A binder for this site on a lipocalin-like domain-containing protein from Pseudomonadota had to suit two kinds of chemistry. A helical patch offered small and branched nonpolar side chains beside a glutamate, while the adjoining strands and loops mixed aromatic rings, backbone polar groups and charges of both signs.

Target sequence: MKLTQTRRLGAAVALATTLLATAATAAEPSLAGTWTLAAADRLKPDGSRARDYGEHPKGRLIIDAQGRYSLQIFNGERLRVASGDKATATPEELASAVIGSSTHYGTVAVDPVAHVLVFRIVGASFANWEGAEQRRKYALTADSLSYQVPTPRPDGSVPISEWRREP

Starting minibinder, 75 residues: MSKKKRKRLEKKKDRARSYIDKAKELGAEEKDIKKLEKMYKKFEKKLKNGDEDNIDEDIQDLLVDALFAIPQSKR

Folding the sequences together gives this model.
């Protein structure tokens, strides 16, 4: 069987696959990697930014080659439980821990037609999100990923997450 | 009221102020903000006057209500 005939019939040939893979890798960086949170903000209509997760937000997003992800975002100023024991935490300490935390995992992929990321959430710290999709407008470079909610909130603000690729 | 207790309550009052301000910045509903500001002013007056009746419960309620007023976004 000749290389050219296999390509015309749709049969996989290593040379054709190599050529197509080379062209594809030149188009857009991979989502796969380990990402450190740079910002968790709201873009306000007046052009300013409001911080959602305190002055020193912490976060990590890990995406594997199959599009499985694990995401964690924490408010850096959330209260510690003074007793050291969750069972005796004050109501403020519990509220601070819940409101100041977001974790979830699942799968993420690009929708190339709509040009959005699609997160399919399997498990989440806020159980109401389990089984949901989150669709996000995004921008991706070799070392940065940002994404935002596609529809502004009622106050006109747009939540945005910004990530830097770990070396 | 002791000087030490007043200092601790002042720190909690300042934290409540911060929560209310963040809720406003992030677009909390006007009715919720008005309620929180009223609670804050009432607590401020109690602290100024040295009124210790239920003061620890009052500041705890204000702190929790202010935290829950901060609008969340899906992240």
């Amino acid at each position: 069987m000749k290389l050219t005939q296999t390509r015309r019939l749709g049969a996989a040939v290593a040379l054709a696959t190599t050529l197509l893979a080379t062209a594809a890798t030149a188009a857009e960086p991979s989502l796969a990697g380990t990402w450190t949170l740079a910002a968790a903000d709201r873009l306000k209509p007046d052009g300013s930014r409001a911080r959602d997760y305190g002055e020193h937000p912490k976060g990590r997003l890990i995406i594997d080659a199959q599009g499985r992800y694990s995401l964690q975002i924490f408010n850096g100023e959330r209260l510690r439980v003074a007793s050291g024991d969750k069972a005796t935490a004050t109501p403020e300490e519990l509220a601070s821990a819940v409101i100041g935390s977001s974790t979830h995992y699942g799968t993420v992929a690009v929708d190339p037609v709509a040009h959005v990321l699609v997160f399919r959430i399997v498990g989440a710290s806020f159980a109401n999100w389990e089984g949901a999709e989150q669709r996000r407008k995004y921008a991706l470079t070799a070392d940065s990923l940002s994404y935002q909610v596609p529809t502004p909130r009622p106050d006109g603000s747009v939540p945005i997450s910004e990530w830097r690729r770990e070396p | 009221m002791s000087k030490k207790k007043r200092k601790r309550l002042e720190k909690k009052k300042d934290r409540a102020r911060s929560y209310i301000d963040k809720a406003k910045e992030l677009g909390a509903e006007e009715k919720d903000i008005k309620k929180l500001e009223k609670m804050y002013k009432k607590f401020e007056k109690k602290l100024k006057n040295g009124d210790e009746d239920n003061i620890d419960e009052d500041i705890q309620d204000l702190l929790v209500d202010a935290l829950f007023a901060i609008p969340q976004s899906k992240r």

All structures and binding outcomes were computed rather than measured. In the starting model, the binder's first and third helices lay against the target, and its tail, residues 71 to 75, reached the strands.

## Variant 1: positions 67 and 75

The variant with L to H at position 67 and R to V at position 75 looked, in prediction, like a far worse binder than the starting sequence. Binder L67 had rested against target A95, S96 and I99, while R75 had formed a salt bridge with target D52. No reliable complex emerged, so lost nonpolar packing and lost charge pairing were only possible causes.

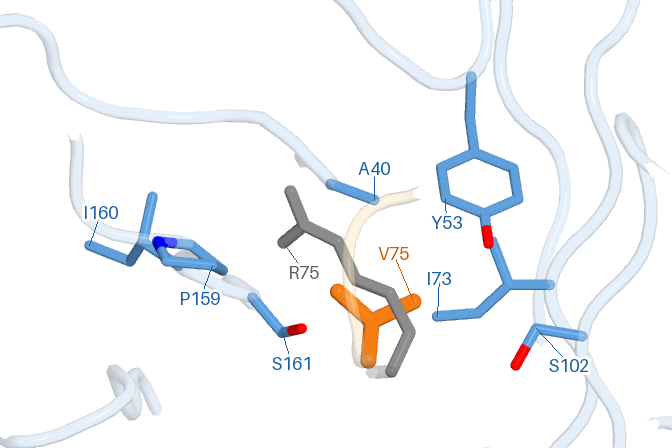
R to V at position 75, with the old side chain gray, the new one orange, and target residues including A40, Y53 and P159 blue. The close-ups each come from a single predicted structure, whose polar contacts are dashed; a bond that most other predictions lack is treated as absent in the text.

## Variant 2: positions 67 and 68

With L to F at position 67 and F to D at position 68, predicted binding ended up far worse. Both original residues had touched target A95 and I99, and the variant could not be placed with confidence. A carboxylate would be costly to bury there, and the larger ring at 67 may have fitted poorly.

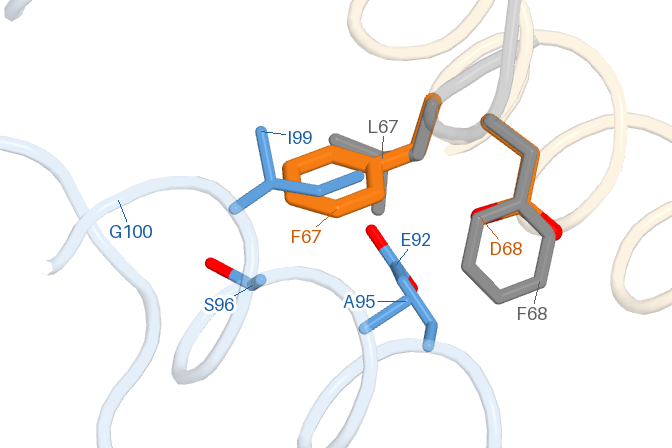
L to F at position 67 and F to D at position 68, overlaid on the parent's pose near target A95, S96 and I99.

## Variant 3: positions 22 and 71

There was reason to expect that K to Y at position 22 and P to Q at position 71 made binding weaker. Binder Y22 kept the lysine's hydrogen bond to the target backbone at R51 and added others at D52 and G54. Binder Q71 retained the backbone bond to target R42, and the tail gained contacts. These gains did not explain the decline, though removing proline may have loosened the tail.

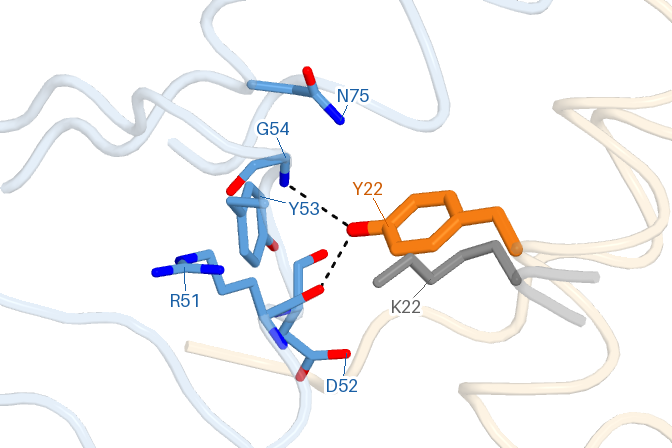
K to Y at position 22, beside target R51, D52 and G54.

## Variant 4: positions 26, 67 and 72

After L to D at position 26, L to Y at position 67 and Q to E at position 72, predicted affinity was greatly diminished. Binder L26 had leaned on target R42, and both L67 and Q72 on target I99. The substitutions added polarity at these packing sites, but no dependable structure showed which mattered.

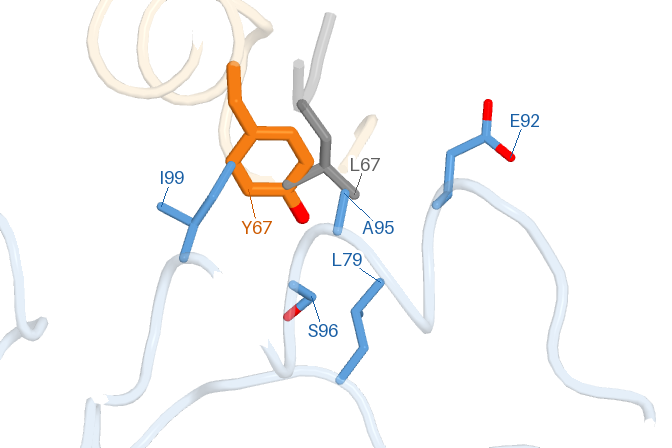
L to Y at position 67, with target A95, S96 and I99.

## Variant 5: positions 60 and 63

With Q to E at position 60 and L to N at position 63, the complex was predicted to form about as readily as before. Binder E60 still touched target P91, and N63 still touched target E92. The new glutamate hydrogen-bonded to the backbone of E92 but also approached its negative charge, effects that may have cancelled. Neither substitution was kept.

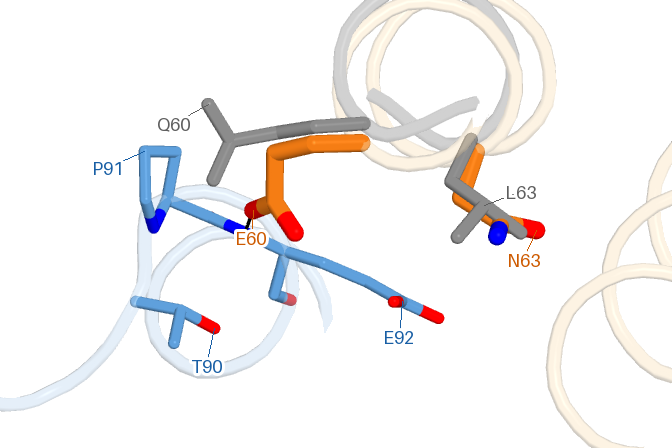
Q to E at position 60 and L to N at position 63, near target T90, P91 and E92.

## Variant 6: positions 25, 68 and 71

The variant combining E to Y at position 25, F to L at position 68 and P to A at position 71 was modelled as a far worse binder than the parent sequence. The original residues had met target A50, the A95 and I99 patch, and R42, respectively. Reduced nonpolar coverage or a more flexible tail could have contributed, but the binder's placement was too uncertain to tell.

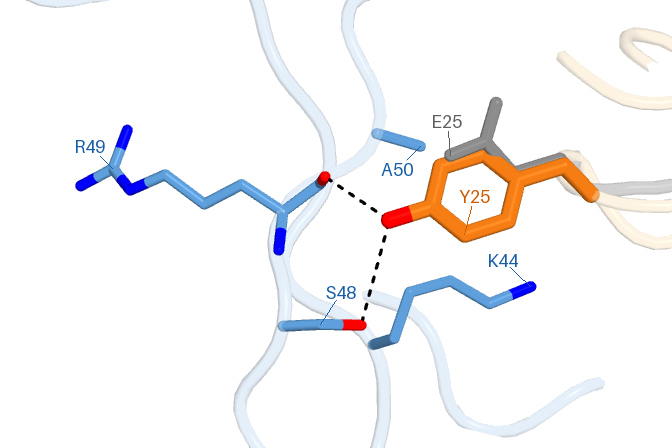
E to Y at position 25, near target K44, R49 and A50.

## Variant 7: positions 25 and 72

As for E to R at position 25 and Q to L at position 72, computed binding ended up far worse. Binder E25 had rested on target A50, whereas R25 only grazed target K44, a like charge. Binder L72 stayed against target I99 but lacked glutamine's hydrogen-bonding amide. Binder K22 also lost its bond to the backbone of target R51, suggesting a disturbed first helix.

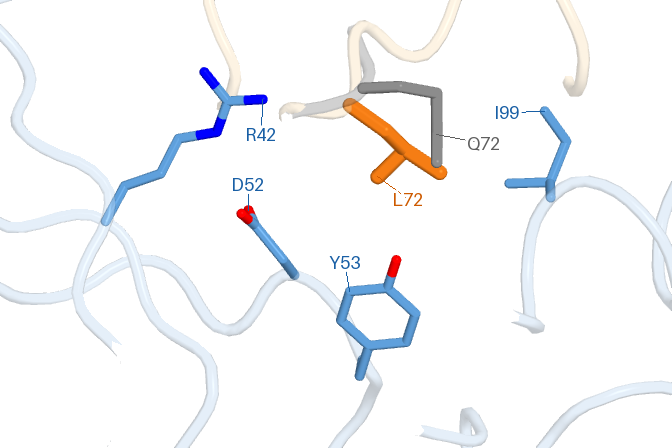
Q to L at position 72, with target D52, Y53 and I99.

## Variant 8: positions 19, 25 and 73

Together, Y to F at position 19, E to D at position 25 and S to N at position 73 were expected to make binding much weaker. The hydroxyls of binder Y19 and S73 had bonded to target E92 and D52, and binder E25 had touched target A50. Removing those hydroxyls was a plausible cost, although no trustworthy arrangement was found.

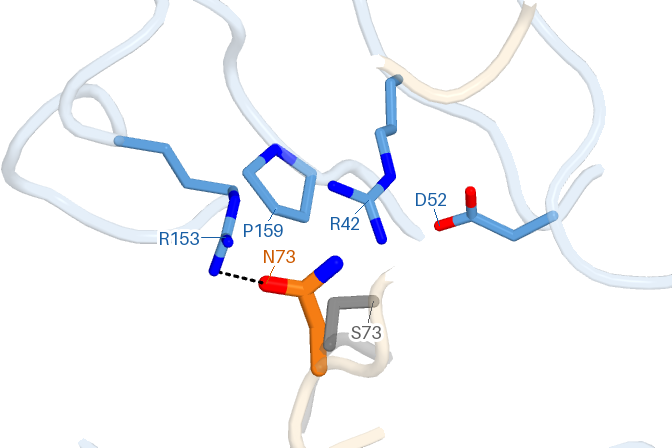
S to N at position 73, among target R42, D52, R153 and P159.

## Variant 9: positions 73 and 75

Following S to Y at position 73 and R to K at position 75, predicted affinity fell sharply. Binder S73 had bonded to target D52, and R75 to target D41, D52, I160 and S161. The new contacts could not be established. Lysine preserved the charge without arginine's broad hydrogen-bonding group, and tyrosine may have crowded the serine's site.

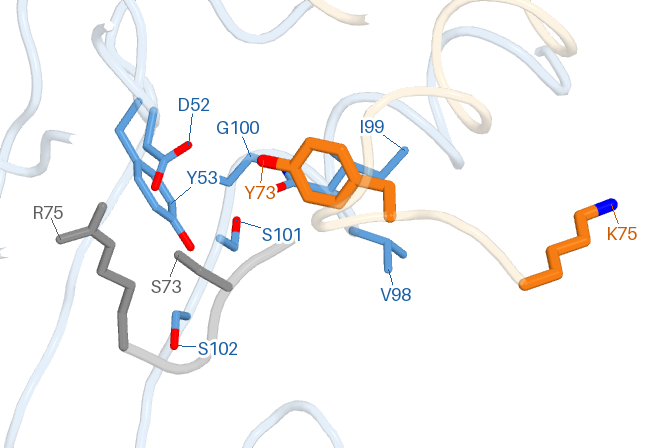
S to Y at position 73 and R to K at position 75, overlaid on the parent's pose with target D52, Y53 and I99.

## Variant 10: positions 60 and 74

With Q to M at position 60 and K to P at position 74, the complex was predicted to form more readily. Binder M60 extended its packing from target P91 to E92. Like the lysine, binder P74 lay against target W129 and made a backbone hydrogen bond to target R136. Proline may have stiffened the tail in a useful shape, although binder S73 lost its bond to target D52. Both substitutions entered the parent sequence.

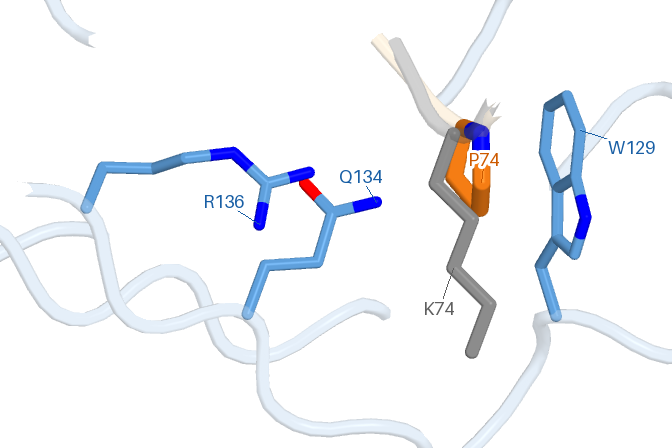
K to P at position 74, beside target W129, Q134 and R136.

## Variant 11: positions 60 and 75

The variant with M to E at position 60 and R to L at position 75 looked like a better binder in prediction. Binder E60 gained a hydrogen bond to the backbone of target E92, despite their like charges. Binder L75 gave up the salt bridge to target D52 but fitted against A40, P159, I160 and S161. It also removed a positive charge near target R42, which may have offset that loss. This variant became the parent sequence.

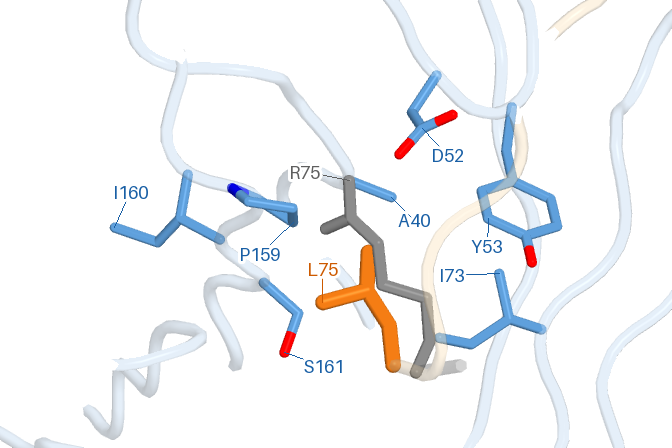
R to L at position 75, with target A40, D52, P159 and S161.

## Variant 12: positions 26, 63 and 68

With L to F at position 26, L to N at position 63 and F to Y at position 68, modelled binding ended up far worse. Binder F26 spread onto target A50 and D52 but lost a backbone bond to R42. Binder N63 gained a hydrogen bond to target E92, and Y68 stayed against target A95 and I99. The contacts gave no clear cause for so large a decline.

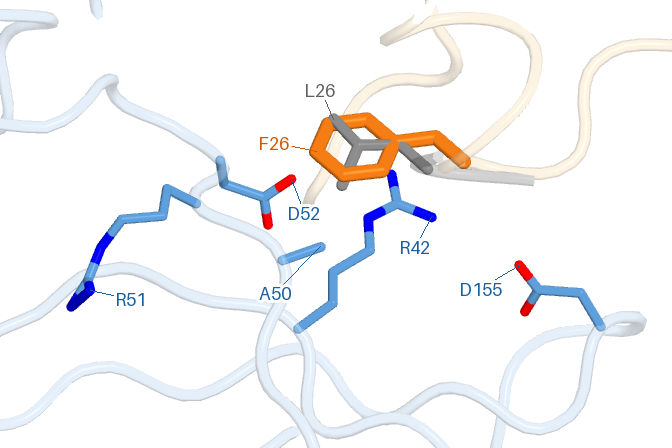
L to F at position 26, near target R42, A50 and D52.

## Variant 13: positions 67 and 73

There was reason to expect much weaker binding from L to M at position 67 and S to K at position 73. Binder M67 still covered the helical patch, but K73 traded the serine's hydrogen bond to target R42 for packing against D52 and Y53. Binder P74 lost its contacts with target W129 and R136, suggesting a displaced tail.

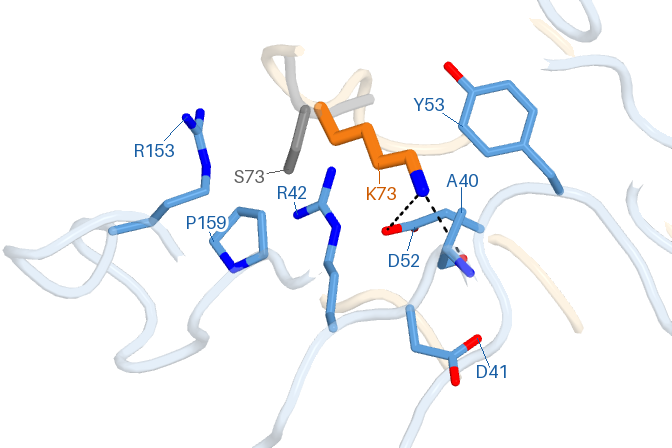
S to K at position 73, among target R42, D52, Y53 and R153.

## Variant 14: positions 57, 73 and 75

After E to K at position 57, S to E at position 73 and L to R at position 75, predicted affinity improved. Binder E73 exchanged the serine's bond to target R42 for a salt bridge with R153, and the restored R75 paired again with target D52. Binder residue 57 made no steady contact before or after. Complementary tail charges were a likely explanation, though no substitution was tested alone. All three were carried forward.

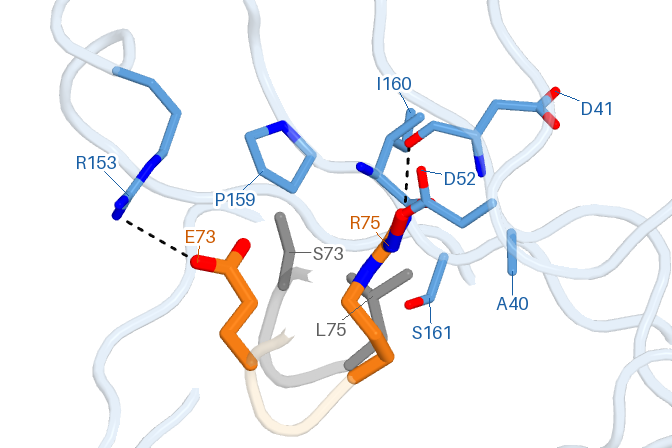
S to E at position 73 and L to R at position 75, with target D52, R153 and P159.

## Variant 15: positions 63 and 67

With L to I at position 63 and L to R at position 67, the complex was predicted to form far less readily. Binder I63 maintained contact with target E92, while R67 kept target A95 and S96 but lost I99. Binder V64 also parted from target A95. A charge on this largely nonpolar patch was probably unfavorable.

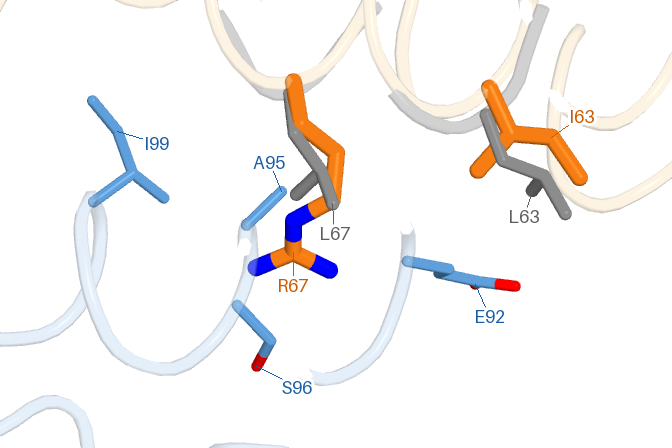
L to I at position 63 and L to R at position 67, facing target E92, A95, S96 and I99.

## Variant 16: positions 64, 73 and 75

The variant with V to A at position 64, E to K at position 73 and R to Y at position 75 was computed to be a far worse binder than the parent sequence. Binder A64 no longer reached target A95, and K73 set a like charge beside target R153. Binder Y75 packed broadly but replaced the salt bridge to target D52 with a hydrogen bond. The ring's extra packing apparently did not offset these losses.

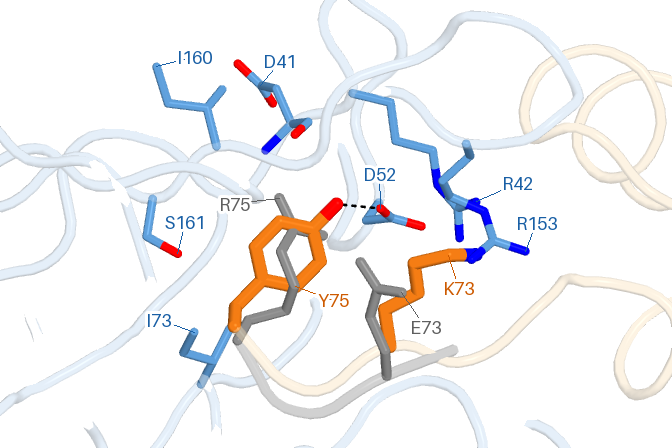
E to K at position 73 and R to Y at position 75, with target D41, D52 and R153.

## The resulting design

Variant 14 was the best overall, with far better predicted binding than the start and a confidently modelled interface. Its net substitutions were E to K at position 57, Q to E at position 60, S to E at position 73 and K to P at position 74.

Final sequence: MSKKKRKRLEKKKDRARSYIDKAKELGAEEKDIKKLEKMYKKFEKKLKNGDEDNIDKDIEDLLVDALFAIPQEPR

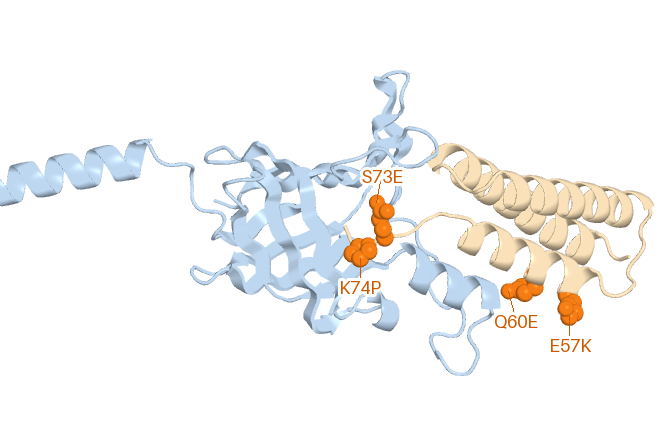
The final complex, with the target pale blue, the binder pale orange and side chains that differ from the start as orange spheres.

Because substitutions always came in groups, preferences at single positions remained inferences. On the binder's third helix, the predictions favored nonpolar V64, L67 and F68 over the target surface formed by P91, A95, V98 and I99, with glutamate accepted at binder position 60. On the first helix, R15 and Y19 supplied polar partners for target E92, and L26 packed against target R42.

In the binder's tail, the predictions favored a hydrogen-bonding glutamine at 72, an acid at 73 facing target R153, and proline at 74 against target W129. Arginine at 75 paired with target D52, although leucine also served there. They disfavored every variant that replaced binder E25, L26, P71 or Q72, put lysine at 73, or altered L67 or F68, even when the replacement was nonpolar.